Target, the coat protein of a Fiersviridae phage: MAAIANLTLTDAAGTPVNHTYVPQDCTSELATWNETAGGISIGMPQFTFSLKLGQNGQANKVSGKLTLPTLETVSGQDASGYVAVPTLAYTCIGKFELTLPARATLQNRKDVRAMIQDALSDAIVTTAITSFERPF

Starting design, an 87-residue minibinder: SSPEEQAAMAELRRLRREFSNVQKDLLFEDASARELMRRLEELQRRAAAALRRMRSAEGRREVMFTQARMMNVRAEIRIYAEEERNQ

Structure prediction before any mutation:
């Protein structure tokens, strides 16, 4: 098993920014990374990842989930110097799951990954994501 | 750190595996949102006693991380619950 390392994910800003996710819980059941450069808070992004090996003829599953919280904007201290506790405004979640039967060849599995990646770049998908417009 | 804080850290390490199991089952949708919330709330209650014993810098970081994790997982379960109702 390869040692778990930082995960670098690049955003879609006008000048793209690299975000470093640091491993937190790295077990065989679930691997967890958090972006902590902005501080440890309820607003910190998280990526979770797991391989679930199928039992009793069930297919294997590989799933990953990116959770990007956004905090409410809170201003000022109260008269005693107490700073209000941050609260979540909303959370964006992106998830993938690949169902890969034990009989699937290595090439089958490579193709599924590559085509899902390519689909996320397609104009139909990106238009739906960025503009909430159905291309049909 | 005190023996009480060290025992509390050990308890949190044990609970960490159970938190991960909730997150795994959420990731694969292998349990209902109601069951995942119940499990999260039970783990939160068990963690609270340990979190109250944290005095060191390391312990305070662990409190901040644990509280953030639990609140974020709760928010994710709420989103999942909404998706369940729409199915």
């Amino acid at each position: 098993m390869a040692a778990i390392a930082n995960l670098t994910l690049t955003d879609a800003a006008g000048t793209p920014v690299n975000h470093t996710y640091v491993p937190q819980d790295c077990t065989s059941e679930l691997a967890t990374w958090n972006e902590t450069a902005g501080g440890i808070s309820i607003g910190m992004p998280q990526f979770t990842f797991s391989l679930k090996l199928g039992q009793n003829g069930q297919a294997n599953k590989v799933s990953g989930k990116l959770t990007l919280p956004t905090l409410e904007t809170v201003s000022g201290q109260d008269a005693s110097g107490y700073v209000a506790v941050p609260t979540l405004a909303y959370t964006c979640i992106g998830k993938f799951e690949l169902t890969l039967p034990a009989r699937a060849t290595l090439q089958n599995r490579k193709d599924v990954r590559a085509m899902i990646q390519d689909a996320l770049s397609d104009a139909i998908v990106t238009t739906a994501i960025t503009s909430f417009e159905r291309p049909f | 750190s005190s023996p009480e804080e060290q025992a509390a850290m050990a308890e949190l390490r044990r609970l960490r595996r159970e938190f991960s199991n909730v997150q795994k089952d959420l990731l694969f949708e292998d349990a209902s949102a109601r069951e995942l919330m119940r499990r999260l709330e039970e783990l939160q209650r068990r963690a609270a006693a340990a979190l109250r014993r944290m005095r060191s810098a390391e312990g305070r970081r662990e409190v901040m991380f644990t509280q953030a994790r639990m609140m974020n997982v709760r928010a994710e379960i709420r989103i999942y619950a909404e998706e369940e109702r729409n199915q």

The site is a face of target strands bordered by loops. From binder helix 1, L27 rests on target F49, S50, S63 and G64, while F28 covers target S50, K52, K61 and S63. In the following binder loop, E29 and D30 form salt bridges with target K95 and K52. Binder helix 3 runs from the target loop around I42 to target K65, T67 and I93. All structures and binding changes described here are computed, not measured.

## Mutant 1: R69Q

R69Q is predicted to bind better. In binder helix 3, the arginine forms a salt bridge with target D25. Glutamine gives that up, hydrogen bonds to target N34 and lies against target M44. Nearby, binder N72 trades its hydrogen bond to the backbone of target I42 for bonds to the backbone of S41 and G43, and binder F65 shifts from target I40 to S41. The shorter, neutral side chain may let the helix settle more comfortably against this loop. This mutant becomes the working design.

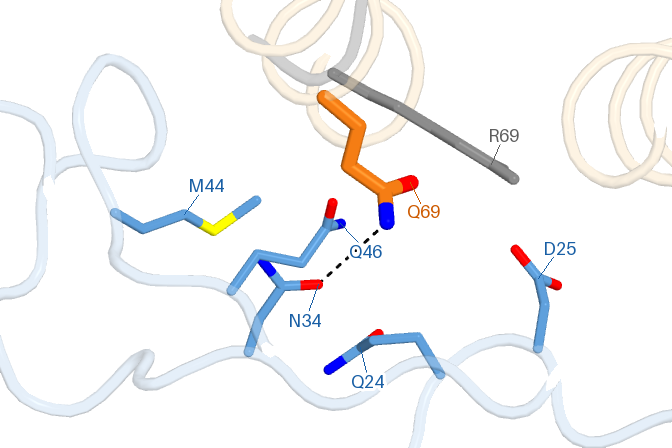
R69Q, with the old side chain in gray, the new one in orange, and target residues including D25, N34 and M44 in blue. The close-ups each come from a single predicted structure, whose polar contacts are dashed; only those that persist from model to model count as bonds in the text.

## Mutant 2: F65H

F65H makes essentially no difference to predicted binding. The phenylalanine, in helix 3, touches target Q24, T36, S41 and M44. Histidine stays against S41 and M44 and hydrogen bonds to Q24 and S41, but loses T36. Binder Q69 and M71 also slip off target M44 and I42, respectively. The polar gains plausibly offset the lost packing, and F65 stays.

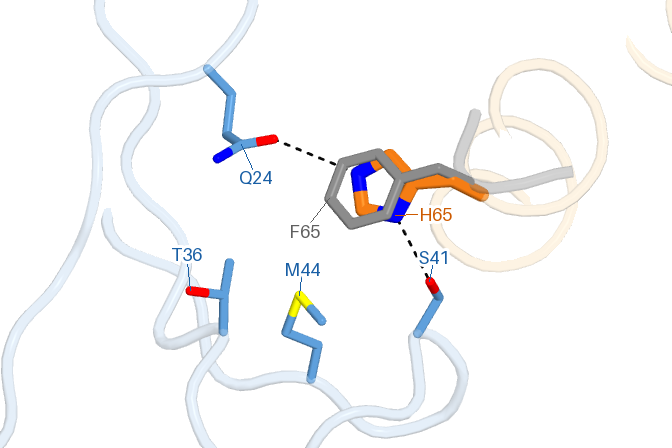
F65H with target Q24, T36, S41 and M44.

## Mutant 3: S20D/F65Y/A68I

S20D/F65Y/A68I is predicted to bind far worse. The mutant has no reliable placement on the target, so its new contacts are unknown. In the working design, binder S20 in helix 1 only grazes the target, while A68 in helix 3 sits against target S41 and I42. Enlarging both F65 and A68 could crowd that loop, though the new charge at position 20 may also contribute.

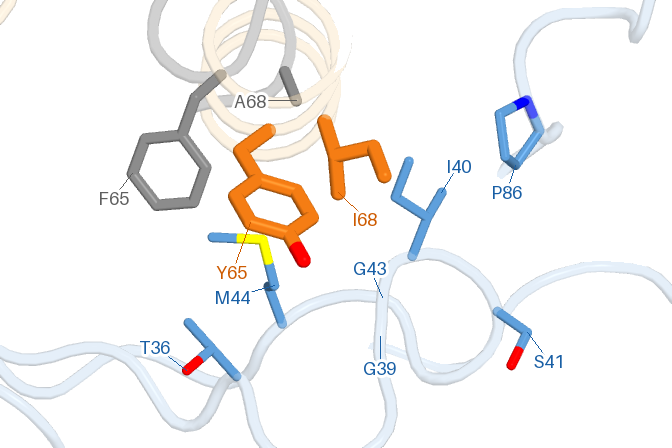
F65Y and A68I with target residues including T36, I40, S41 and M44.

## Mutant 4: L26A

L26A is expected to hurt badly, leaving the binding arrangement uncertain. Binder L26, near the end of helix 1, only brushes target K65, which hardly explains so large an effect. The leucine may instead support the binder's own structure, holding L27 and F28 in place.

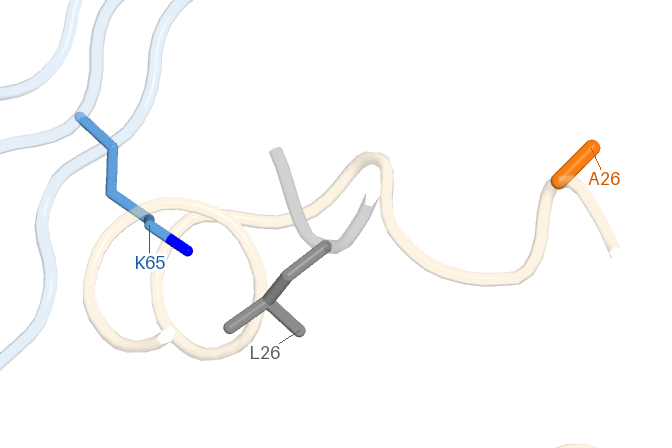
L26A laid onto the earlier design's pose, beside target K65.

## Mutant 5: S20A/L27F/Q69N

S20A/L27F/Q69N comes out behind in the prediction. Binder F27 keeps target S50 and S63 and reaches L30, T48 and K65, but loses F49, G64 and the backbone hydrogen bond to K95. Binder N69, shorter than glutamine, still touches target M44 but no longer bonds to N34, and A20 makes no lasting contact. Binder Q23 also loses its hydrogen bond to target Q46. A ring that sits differently and an amide with less reach are both plausible causes.

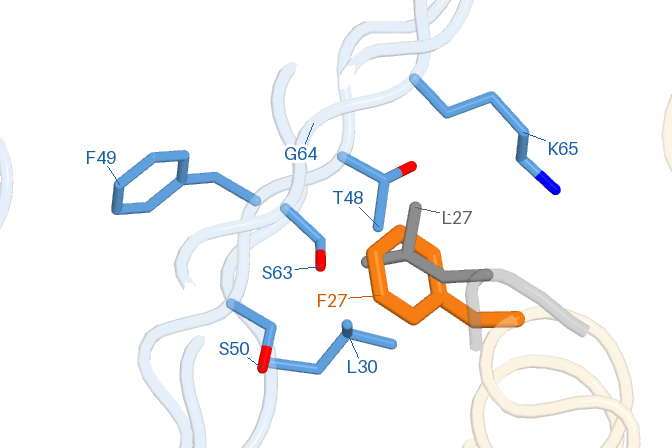
L27F with target residues including T48, F49, S50, S63 and G64.

## Mutant 6: F28E/L51Q/N72R

F28E/L51Q/N72R is predicted to be very harmful, and no dependable complex emerges. F28E puts a charge in place of a ring that covers the target's strands. N72R replaces a compact amide, bonded to the backbone of target S41 and G43, with a long cation. Binder L51, in helix 2, has no consistent target contact, but a polar replacement could weaken the fold. Any of these could account for the loss.

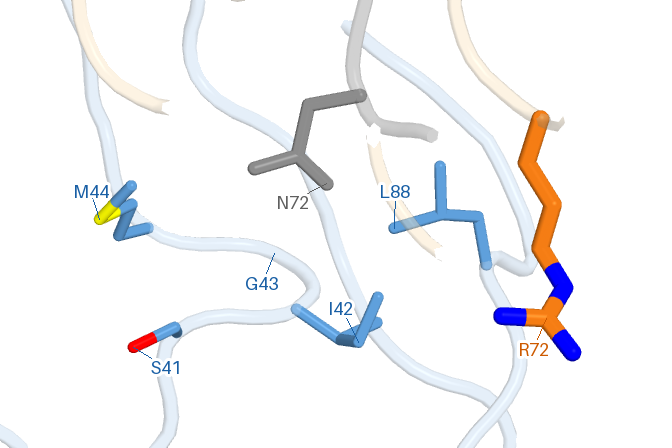
N72R laid onto the earlier design's pose, with target S41, I42, G43, M44 and L88.

## Mutant 7: L27V/E29S/A68E

With L27V/E29S/A68E, the design is predicted to bind much worse, and its position on the target is unresolved. Valine has less reach than binder L27 and is less at home in a helix. Serine cannot reproduce the salt bridge from binder E29 to target K95, and glutamate at 68 brings bulk and charge toward target I42. Their separate costs are unknown.

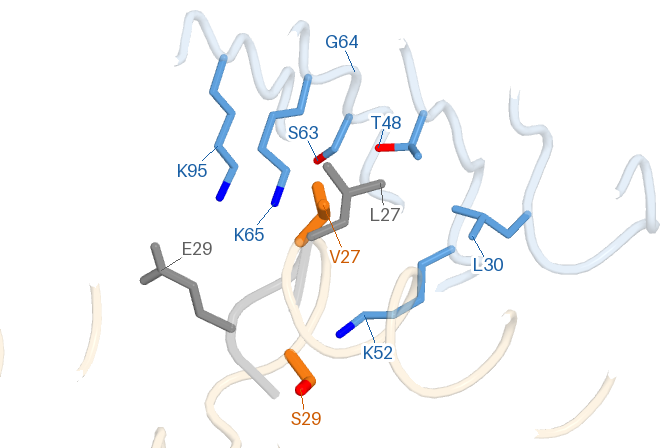
L27V and E29S laid onto the earlier design's pose, with target residues including S63, G64 and K95.

## Mutant 8: L26F

L26F falls far behind in the prediction. Like leucine, the phenylalanine only skims target K65, while binder Q23 loses its hydrogen bond to target Q46. These small differences do not explain the size of the drop. Since both a smaller and a larger residue fare poorly, leucine's particular shape probably matters to this end of helix 1.

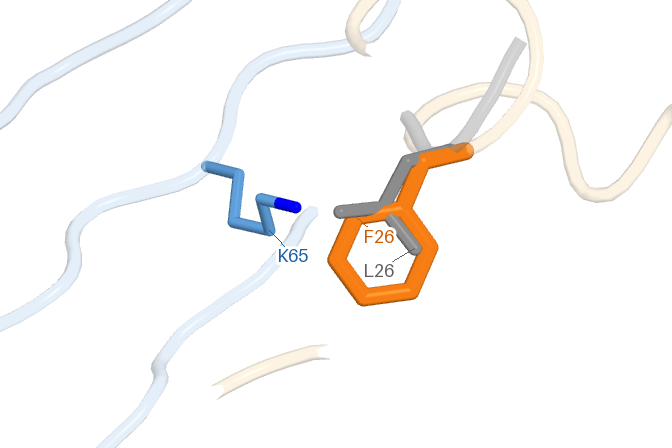
L26F beside target K65.

## Mutant 9: A68M

A68M is expected to hurt binding. Methionine touches the same target residues as alanine, S41 and I42, so its extra length finds no new partner. Meanwhile, binder F65 loses its contact with target S41, and binder N72 loses its hydrogen bond to that residue's backbone. A small side chain here seems to let its neighbours approach the loop.

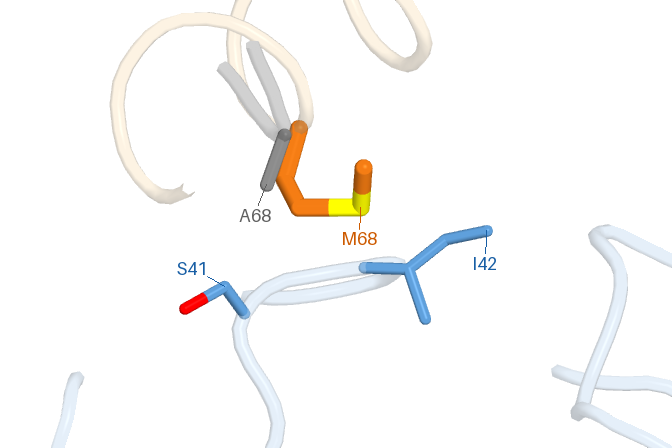
A68M with target S41 and I42.

## Mutant 10: K24M/L27V/E76A

K24M/L27V/E76A is predicted to bind far worse, with no trustworthy docked structure. Binder K24, in helix 1, normally leans on target E29 and L30, and methionine removes its positive charge beside that acid. Binder E76, in helix 3, forms a salt bridge with target K65 and a hydrogen bond with T67, neither of which an alanine side chain can make. L27V again shortens a central contact, but its share of the damage cannot be separated.

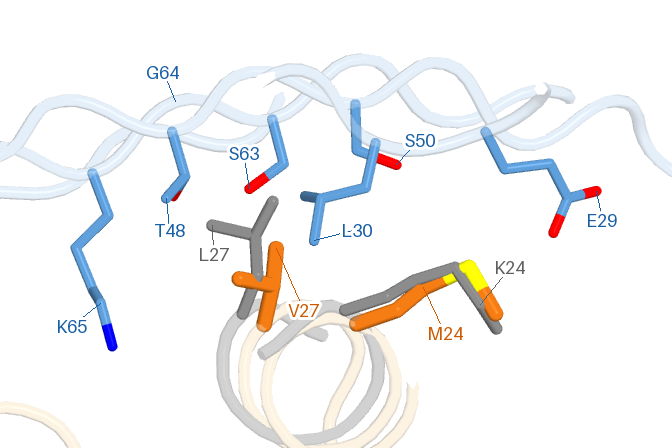
L27V and K24M with target residues including E29, L30, S50 and S63.

## Mutant 11: L26A/L27F/A68F

The prediction puts L26A/L27F/A68F well behind, by a large margin, and cannot place it with confidence. L26A does as much alone, so it may be sufficient here. The new rings, one facing the target's strands and one facing target S41 and I42, do not rescue it.

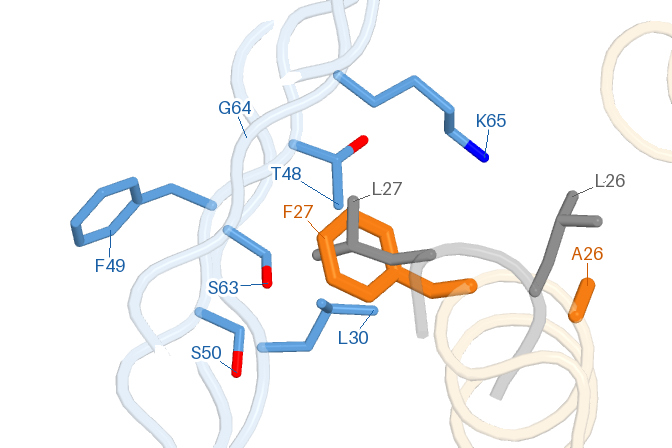
L27F and L26A with target residues including F49, S50, S63 and K65.

## Mutant 12: S20K/Q69A/E76D

S20K/Q69A/E76D is expected to hurt greatly. Binder K20 gains contact with target D25 and a hydrogen bond to T32. However, binder A69 loses the bond to target N34 and scarcely reaches M44, while binder D76 keeps the salt bridge with target K65 but lets go of T67. The shortened side chains on helix 3 may cost more than the lysine supplies, although the lysine itself could be unfavorable.

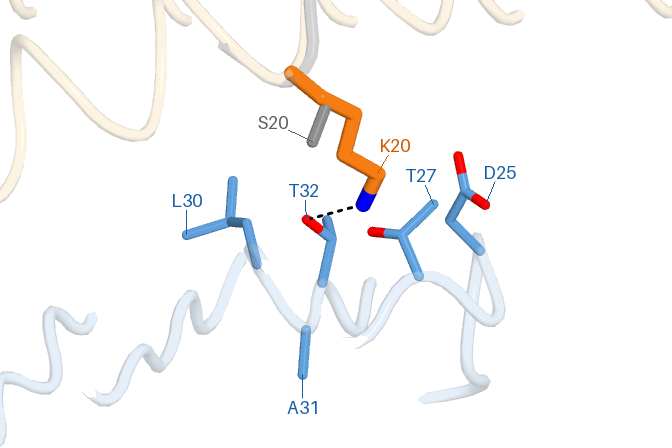
S20K with target residues including D25, T27, L30 and T32.

## Mutant 13: A75V

A75V is predicted to be harmful. The alanine, in helix 3, lies just within reach of target L88 and T91, and valine makes firmer contact with L88. Further along, binder Q69 leaves target M44, binder F65 moves from target S41 toward N34 and I40, and binder N72 switches from the backbone of target S41 to that of I42. This partly reverses the rearrangement seen with R69Q, suggesting that the branched side chain nudges the helix out of its preferred position.

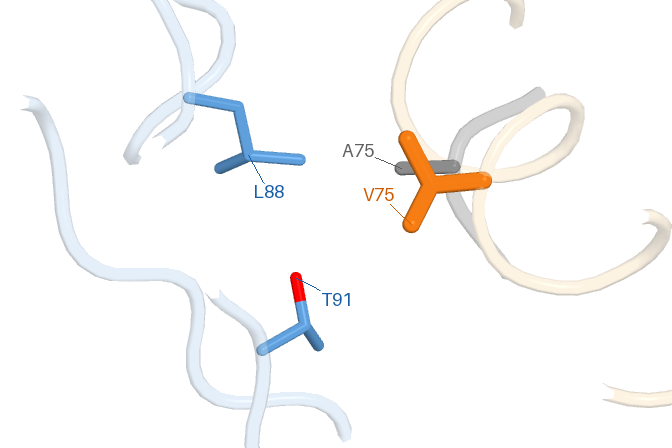
A75V with target L88 and T91.

## Mutant 14: L26N/A68Y/M71Y

L26N/A68Y/M71Y is predicted to bind much worse, and its binding mode is unclear. Asparagine removes the sensitive binder L26. Binder A68 and M71 both face target I42 from helix 3, where a pair of tyrosines may not fit. Either problem could be responsible.

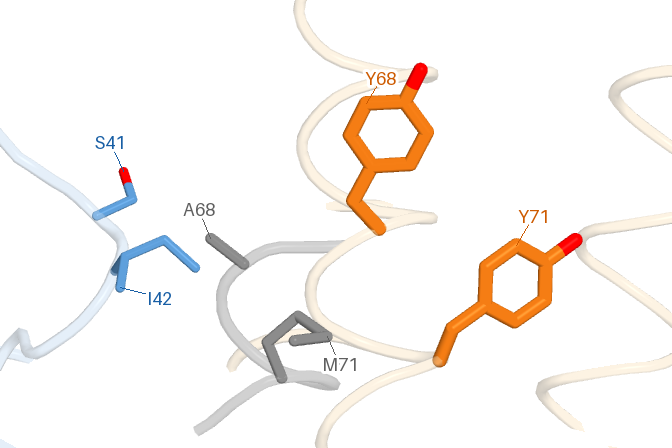
A68Y and M71Y laid onto the earlier design's pose, with target S41 and I42.

## Mutant 15: S20N

S20N is predicted to be harmless but brings no gain. The serine lightly touches target T27 and L30, and asparagine is similarly distant from target D25 and L30. Exchanging small polar residues at this fringe appears to matter little, and S20 is kept.

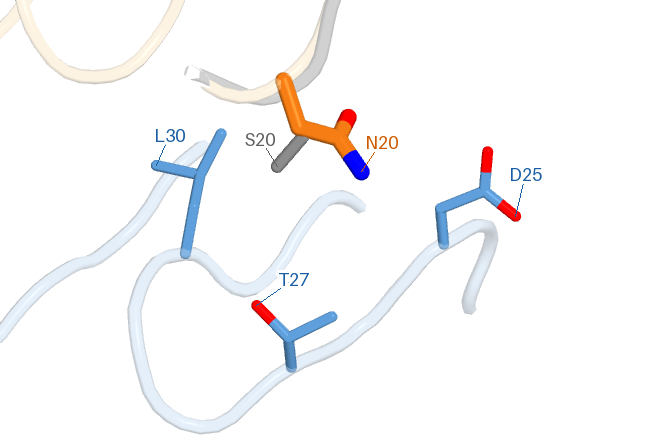
S20N with target D25, T27 and L30.

## Mutant 16: R55S/Q67L/M71A

R55S/Q67L/M71A comes out ahead in the prediction. Binder position 55, in a loop, and position 67, in helix 3, have no persistent target contact before or after. At 71, methionine lies against target I42, whereas alanine only grazes I42 and L88. The contacts therefore do not explain the gain. Less bulk beside the target loop could help, as could a steadier helix with leucine at 67, but no substitution can be credited alone. All three enter the working design.

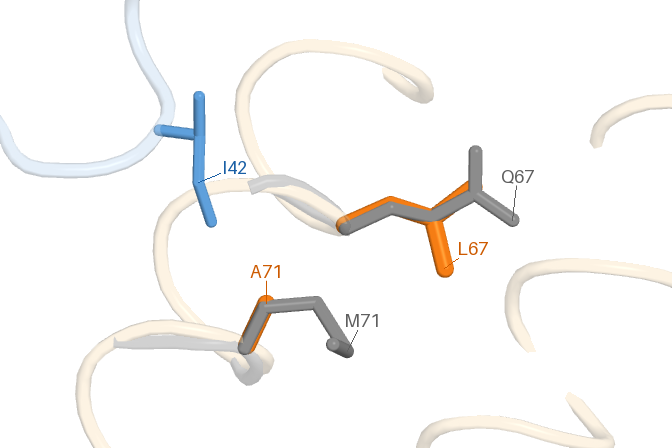
M71A and Q67L with target I42.

## Mutant 17: N21R/K24R/A50V

N21R/K24R/A50V leaves predicted binding about level with the new working design. Binder R24 keeps the lysine's contact with target E29, adds a hydrogen bond to its backbone and reaches target K52. Binder position 21 stays marginal to target E29, and position 50, in helix 2, stays out of the interface. The added contacts bring no net benefit, so the substitutions are dropped.

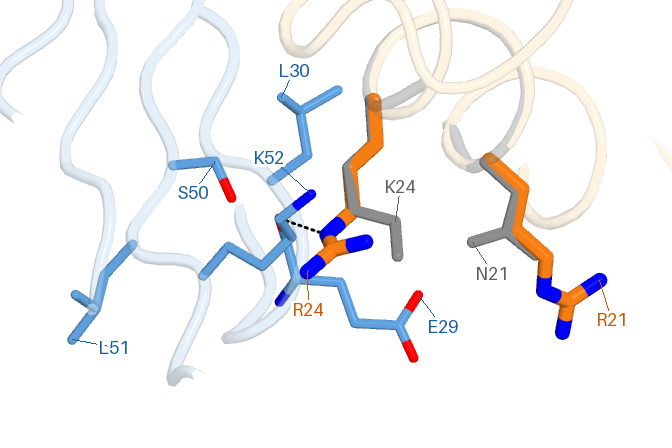
K24R and N21R with target residues including E29, L30 and K52.

## Mutant 18: L15I/K24R/M64E

L15I/K24R/M64E is predicted to bind worse. Binder R24 again bonds to the backbone of target E29, now also forming a salt bridge with it and touching target L30. Binder positions 15 and 64 have no regular target contact in either form, so the interface does not explain the loss. Because K24R also appears in a neutral mutant, an effect of L15I or M64E on the binder's helices is a reasonable guess. The working design is unchanged.

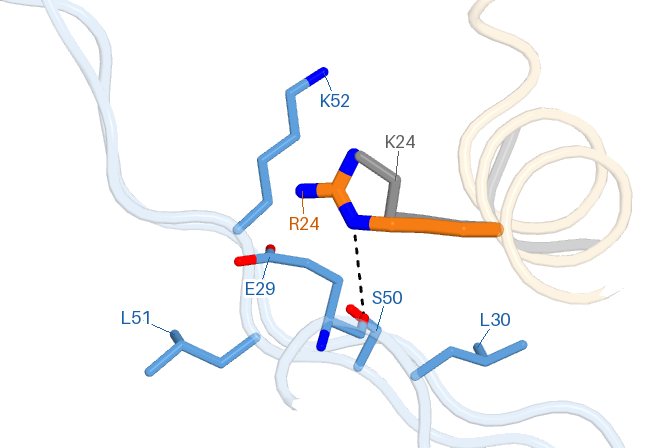
K24R with target residues including E29, L30 and K52.

## The resulting design

The best design is mutant 16, which carries R55S/Q67L/R69Q/M71A. It is predicted to bind far better than the start, with a confidently modelled interface.

Final sequence: SSPEEQAAMAELRRLRREFSNVQKDLLFEDASARELMRRLEELQRRAAAALRRMSSAEGRREVMFTLAQMANVRAEIRIYAEEERNQ

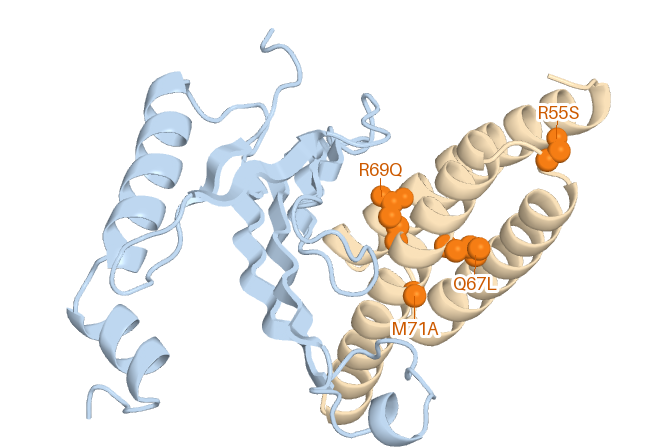
The whole final complex, with the target in pale blue, the binder in pale orange and the side chains that differ from the start as orange spheres.

## What this target wants

On the target's strands, the predictions favor keeping binder L27 and F28 as a hydrophobic patch, with acidic E29 and D30 meeting target K95 and K52. Binder E76 reaches both target K65 and T67, I79 covers target I93, and R16 pairs with target D25. Support for these comes from the modelled contacts and, for some, from combined substitutions only.

Around the target's S41 to M44 loop, the predictions favor a close fit: a phenylalanine or histidine ring at binder position 65, glutamine at 69 to reach target N34, and N72 bonded to the loop backbone. Alanine suits positions 68 and 75, and it is part of a favorable combination at 71.

The predictions argue against adding bulk at 68 or 75, even when that creates a contact, and against replacing binder L26, which matters far more than its slight contact with the target suggests.